Designing a minibinder against a 10 kDa chaperonin

The site on this 10 kDa chaperonin from Planctomycetota poses a problem of mixed chemistry. A beta strand offers backbone hydrogen bonds, but its side chains run from hydrophobic to charged, and polar loops lie alongside. A binder has to cover the greasy parts without stranding charges away from water. All structures and outcomes here are computed, and none has been measured.

Target sequence: MPRQPASKQSIEVVEPIGMRILLRKDQDKKVTKVVIHLPDKMEIPTLTGRVVAISTQIDRDEDYPIKQYDRVLFNPKHGVPVDFEGDNRLFVIPVEDVVAVFRKEE

Starting binder, 77 residues: DEEKERIKEAFEEALKELENGKKKETVDFFFNGGKYRIYAFGKEAKDFLKDALEILEDDDDEKYEKFFEELFFNLDD

Here is the predicted structure of the unmutated complex.
Amino acid sequence: MPRQPASKQSIEVVEPIGMRILLRKDQDKKVTKVVIHLPDKMEIPTLTGRVVAISTQIDRDEDYPIKQYDRVLFNPKHGVPVDFEGDNRLFVIPVEDVVAVFRKEE
Amino acid sequence: DEEKERIKEAFEEALKELENGKKKETVDFFFNGGKYRIYAFGKEAKDFLKDALEILEDDDDEKYEKFFEELFFNLDD
């Protein structure tokens, strides 16, 4: 049999459903604590990450201008960790827990 | 700084719309000669905008520039 190229497992296995997205959390970096001087009582635990996948429902909805690979600020409170091939920075979150999507316009 | 004041006005308008019941807002602004867009969603978007406005109302221009650079530039990944 002819040799087939290996398939990309991460793309095909994890697909968020409904109003959810799959993202990869950035590692905790000292930079965010150093450069942001917010008021002392900021109660929202927020993290940064990059969108890996979005559900078809969100992709079709113009009210959610989130695209694959966008940078996002999100609340991890309701995040569901996804353990896929040892990658422990993958999370499925409700799209409503996205606080902001950051995009540079050219 | 005129740029900072225009950014503040854009964020104030977006916060006002969210407080009036909108579920999401798009904020367009110029920063250091570039155009930028923030899509703010849901309940926590109001808190984000309030925190950003506190930074914008501070007289420390270095603080607000670092705040936006951290959000939009992939420094150190």

At the start, the binder's second strand (K35 to Y39) pairs with the target's strand from V101 to E105, with support from its second and third helices. Each design changes the parent, the best binder so far, and is compared with it.

1. D51Q with L71E is predicted to be deleterious. In the parent, binder D51 on the second helix touches target M42, and L71 on the third helix rests against target F102. The new design yields no reliable bound structure. A carboxylate beside a phenyl ring is a plausible cause, but the two changes cannot be separated here.

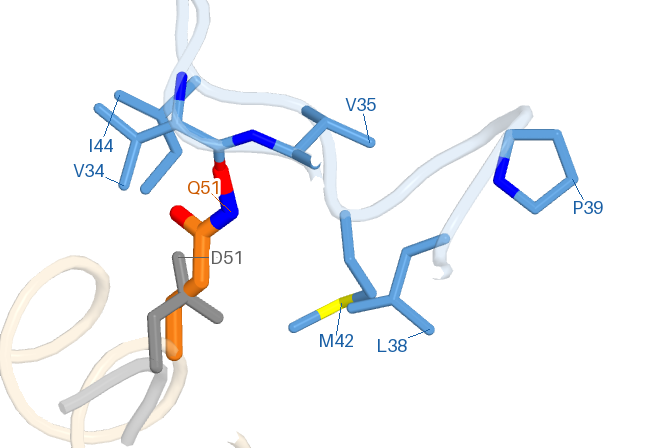
D51Q near target L38, M42 and I44, with the old side chain gray, the new one orange and target residues blue, as in all close-ups. Only one of the repeated predictions is pictured each time, with dashes for its possible hydrogen bonds; some don't hold up in repeat predictions, and the text doesn't count them.

2. With A40V and E44D, predicted affinity rises, and this design becomes the parent. Valine, well suited to the binder's strand, lightly touches target A100 as well as V99. In the following loop, the shorter D44 keeps the hydrogen bond to target N75 and the contact with V99 but leaves target I44. Either change could account for the gain.

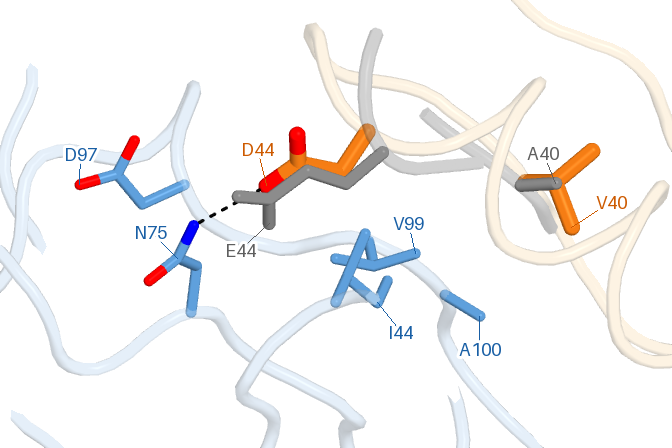
E44D and A40V with target I44, N75, V99 and A100.

3. Y39I is favored by the calculation and is carried forward. This binder strand position gives up a hydrogen bond to target R103 and side-chain contact with V101, while retaining contact with P65 and R103 and backbone pairing with V101. Since contacts are lost, the benefit may come from beta-branched isoleucine's preference for an extended backbone.

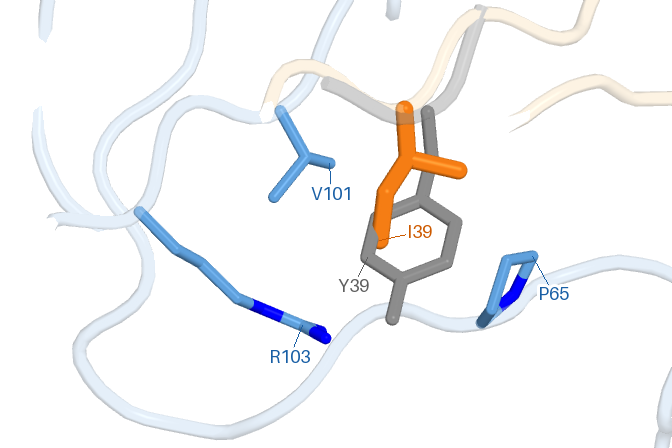
Y39I with target P65, V101 and R103.

4. I39P with E70R is expected to hurt. Binder P39 still meets target P65 and V101 but loses R103, and proline lacks the amide hydrogen normally used in strand pairing. On the third helix, E70 lay against target V34, whereas R70 only grazes L38. Proline is the natural suspect, though it is not tested alone.

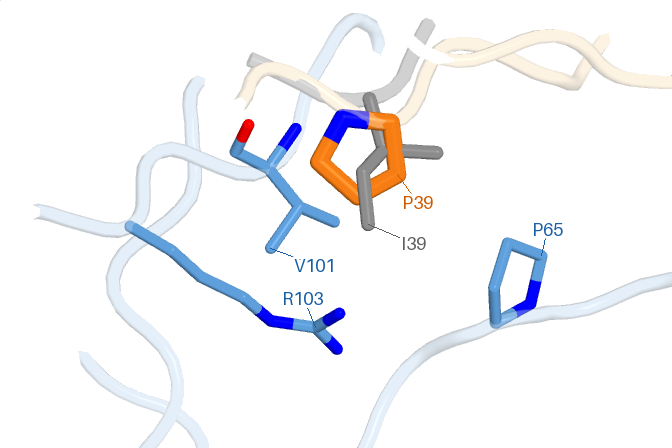
I39P with target P65, V101 and R103.

5. D51Q, now alone, is predicted to be neutral. In this parent, binder D51 touches target L38 and P39 and lies near the like-charged D40. Glutamine removes that repulsion and hydrogen-bonds to the backbone of target V35 and I36, for no net gain. Its tolerance points to L71E as the trouble in design 1, although the parent has since changed.

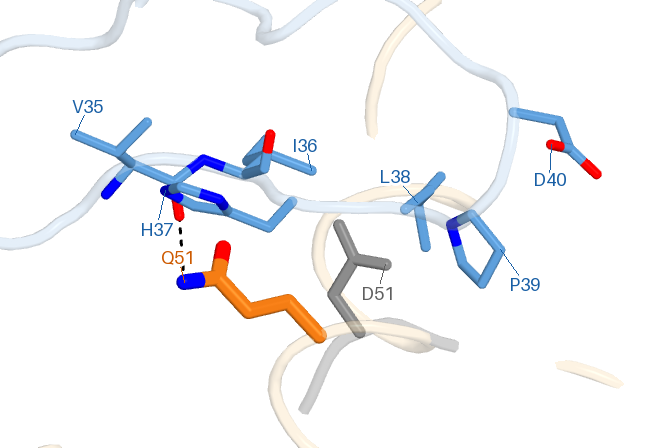
D51Q with target V35, I36, L38, P39 and D40.

6. N74E leaves predicted affinity about where it was. In the binder's tail, N74 only brushes target D26, R50 and R71. Glutamate forms a salt bridge with target K29 and a backbone hydrogen bond to R50, but also approaches the acidic D26. Attraction and repulsion may cancel on this mixed surface.

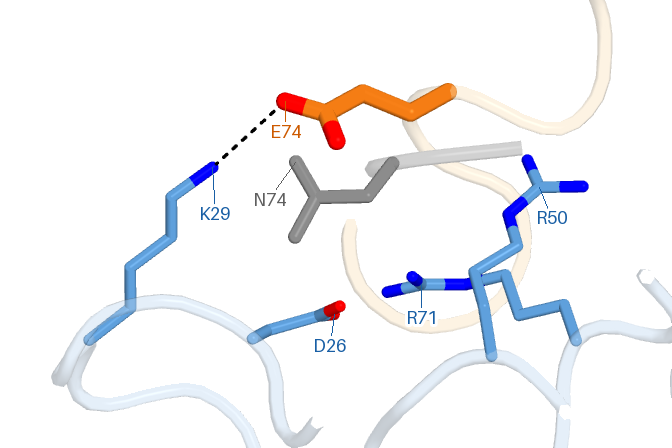
N74E with target D26, K29, R50 and R71.

7. The calculation is indifferent to L75W. Leucine in the binder's tail contacts target R71, and the larger indole spreads onto T48, V72 and F102 too. Binder D76 gains a salt bridge with target R89, while binder L71 loses its backbone hydrogen bond to target R71. The tail seems to trade one arrangement for an equivalent one.

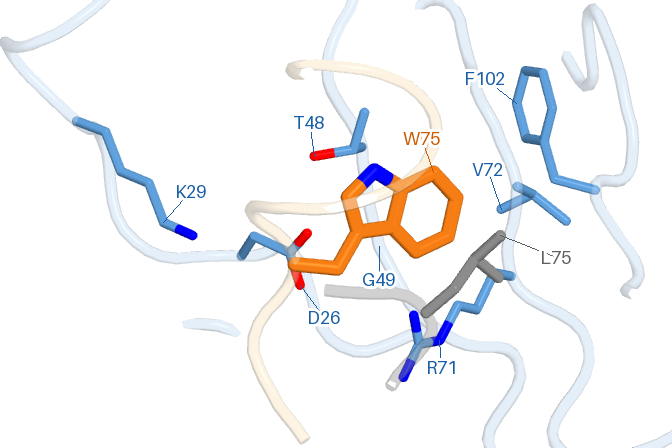
L75W with target T48, R71, V72 and F102, the old binder laid onto the new pose.

8. Predicted affinity falls with F48A. From the binder's second helix, phenylalanine reaches a hydrophobic patch made of target L38, L73, V99 and F102. Alanine retains only a glancing contact with V99. A methyl group presumably leaves unfilled the space that the ring occupied.

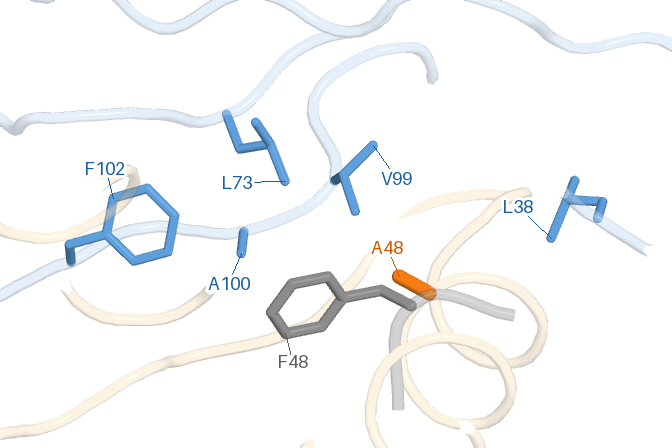
F48A with target L38, L73, V99 and F102.

9. I55Q is expected neither to help nor to hurt. Farther along the same binder helix, isoleucine just grazes target I36, and glutamine makes no consistent contact. The position appears peripheral enough to accept a polar side chain.

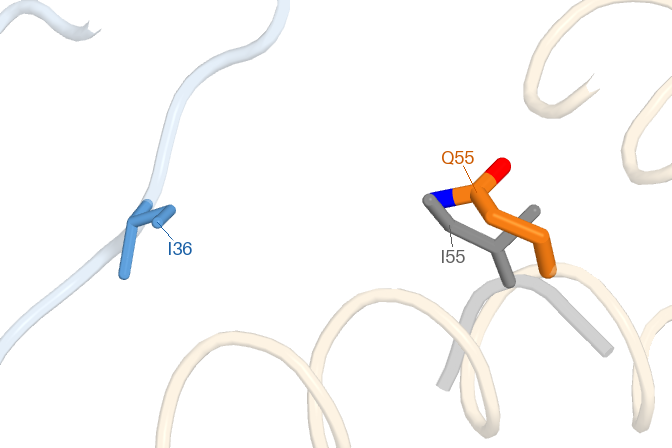
I55Q beside target I36.

10. K35G with I39A is strongly disfavored by the calculation. Both binder positions keep their backbone hydrogen bonds, but G35 has no side chain to lay against target E105, and A39 holds on to P65 while losing R103. Glycine and alanine also favor strands less than the residues they replace. Backbone pairing alone seems insufficient, though each change's share is unknown.

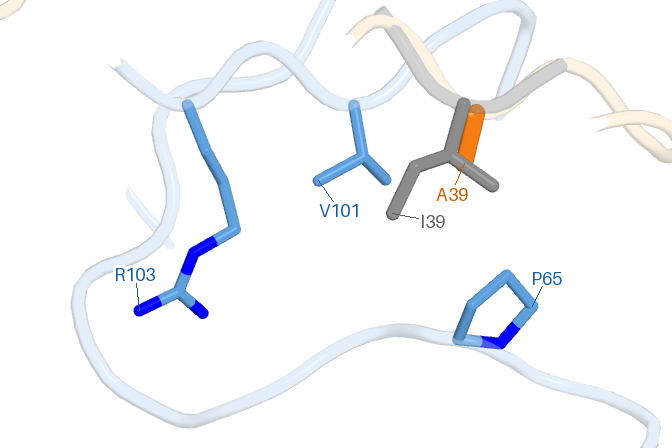
I39A with target P65, V101 and R103.

11. Y36Q with F48I is expected to hurt badly. Binder Y36, on the pairing strand, lies against target K104, while glutamine only skims R103. Binder I48 keeps target V99 but loses L38, L73 and F102. That loss echoes F48A and suggests that reach matters along with hydrophobicity, but Y36Q may contribute as well.

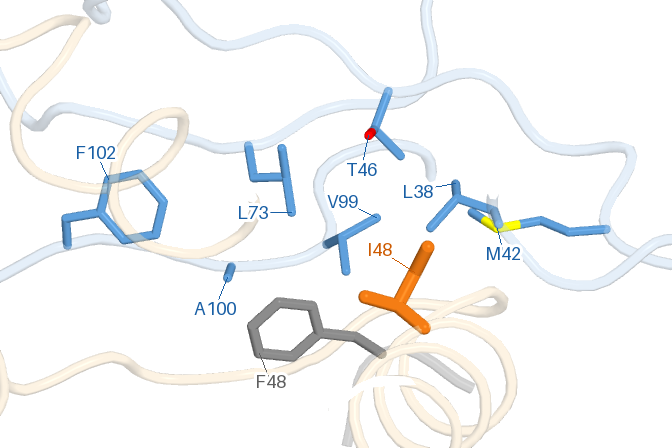
F48I with target L38, L73, V99 and F102.

12. R37K with D76M is predicted to be neutral. On the binder's strand, lysine preserves arginine's backbone pairing with target R103 and its salt bridge with E105, so either base appears to serve. In the tail, position 76 merely swaps a faint contact with target R50 for one with K104.

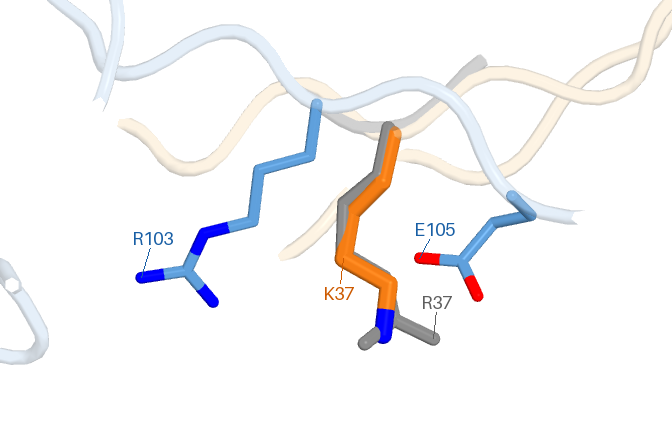
R37K with target R103 and E105.

13. Predicted affinity falls sharply with Y36D. Aspartate forms a salt bridge with target K104 where tyrosine had lain against it, and binder K24 loses its hold on target E62 and P65. An exposed ion pair is probably poor payment for a broad ring that can cover lysine's aliphatic chain and support the strand. This also fits the result with Y36Q.

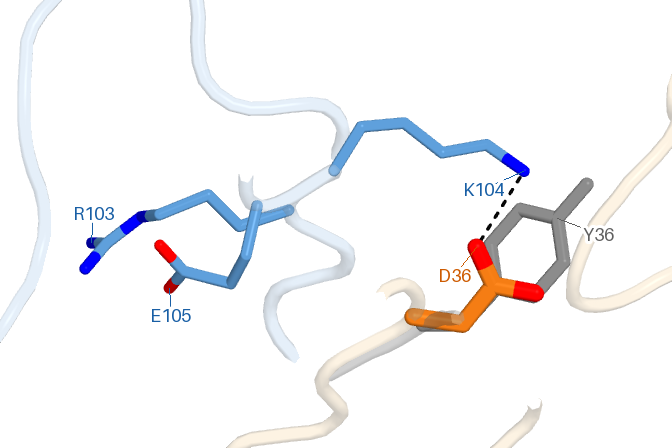
Y36D with target R103, K104 and E105.

14. F41M with D47A is predicted to be beneficial and gives the new parent. In the loop after the binder's strand, M41 lets go of target Y64 and I66, keeps P65, V98 and V101, and adds backbone pairing with V99. On the second helix, D47 had no steady contact, and A47 brushes target I36, H37 and L38. Binder K43 gains a backbone hydrogen bond and a salt bridge with target E96. Extended pairing may help, but those backbone bonds have each appeared in unimproved designs, and neither change is isolated.

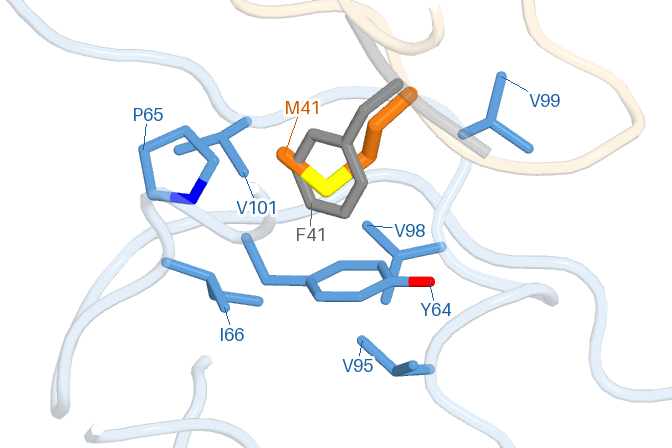
F41M with target Y64, P65, I66, V98, V99 and V101.

15. K23Y with D44N is disfavored by the calculation. Binder loop position 23 stays marginal, brushing target D63 and now Y64. Binder N44 escapes the like charge of target D97 and shifts from target I44 to V99, but neighboring K43 loses both its links to target E96. Disturbing this loop may cost more than the charge relief returns, though K23Y could share the blame.

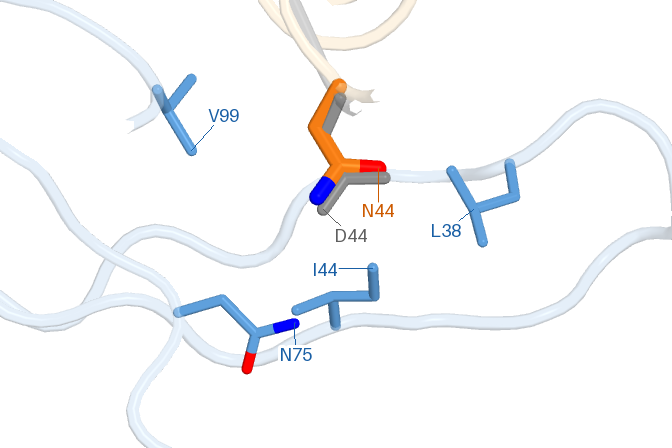
D44N with target L38, I44, N75 and V99.

16. V40E is predicted to be strongly deleterious. Like valine, glutamate on the binder's strand only lightly touches target V99 and A100, so its direct contacts say little. Binder K43 again parts from target E96. A likely explanation is that a charge fits poorly in nonpolar surroundings that accommodate alanine or valine.

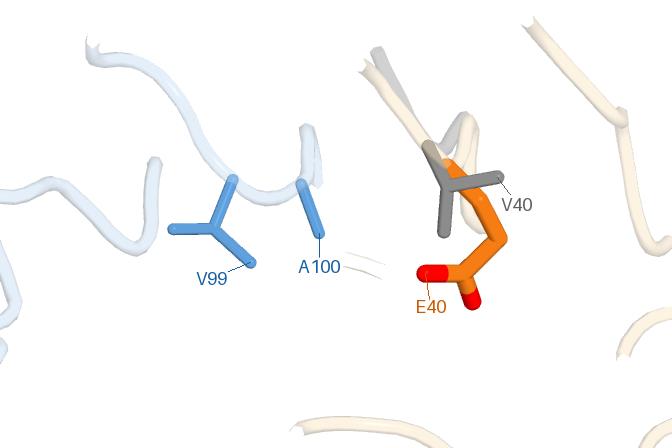
V40E with target V99 and A100.

17. D51Q with L75F makes little predicted difference. Binder Q51 gives up aspartate's hydrogen bonds to target H37 and only skims V34 and V35. Binder F75 keeps target R71 and F102 while exchanging R103 and K104 for T48, G49 and V72. As in designs 5 and 7, these positions seem able to change partners at little cost.

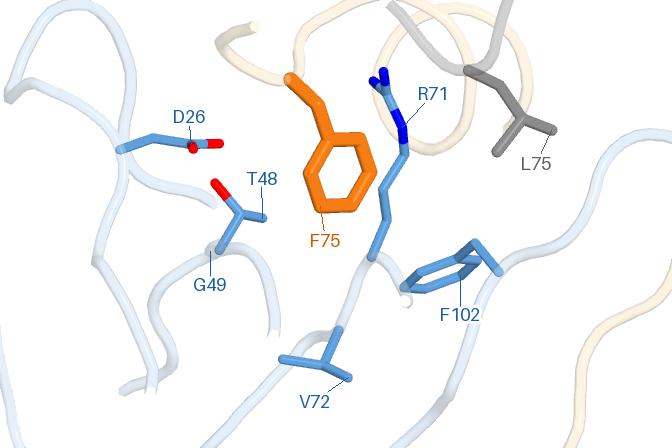
L75F with target T48, G49, R71, V72 and F102, the old binder laid onto the new pose.

18. Predicted affinity holds steady with K43F and N74L. Binder F43 loses lysine's salt bridges with target E96 and D97, but lies against E96 and keeps the backbone hydrogen bond to it. Binder L74 touches target T48 and moves its backbone hydrogen bond from target R50 to R71. Unless the changes offset each other, the charge at position 43 is dispensable.

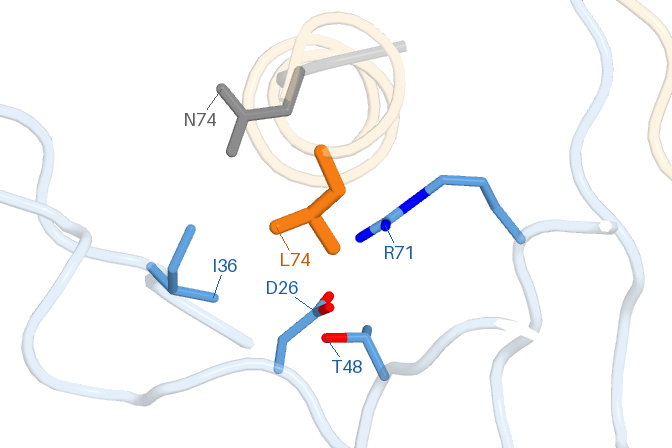
N74L with target D26, T48 and R71, the old binder laid onto the new pose.

The best binder overall is design 14, which carries Y39I, A40V, F41M, E44D and D47A. It is predicted to bind far better than the start, with a confidently modelled interface.

Final sequence: DEEKERIKEAFEEALKELENGKKKETVDFFFNGGKYRIIVMGKDAKAFLKDALEILEDDDDEKYEKFFEELFFNLDD

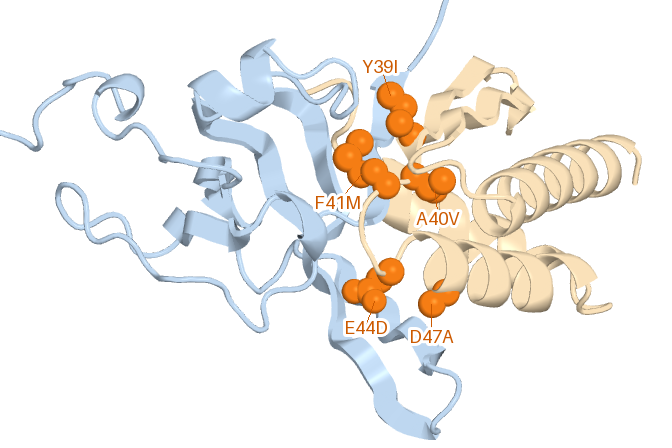
The final complex, with the target pale blue, the binder pale orange and side chains that differ from the start as orange spheres.

The predictions favor a binder that pairs along the target's strand from E105 toward V99 and supports that pairing with suitable side chains. On the binder, they favor tyrosine at 36 against target K104, either base at 37 beside E105, isoleucine at 39 near P65, and a small nonpolar residue at 40. Phenylalanine at 48 covers the patch around target L73 and V99, and leucine at 71 is best kept against F102. Binder M41, D44 and A47 belong to favored pairs, without individual credit, while positions 51, 55 and 74 to 76 tolerate the changes tried.

The calculation argues against an acid at binder position 36 or 40 and a smaller side chain at 48. With less certainty, it also disfavors a charge at 71, asparagine at 44, and glycine, alanine or proline in place of K35 and I39. Extra salt bridges and bulk in the tail bring no predicted gain.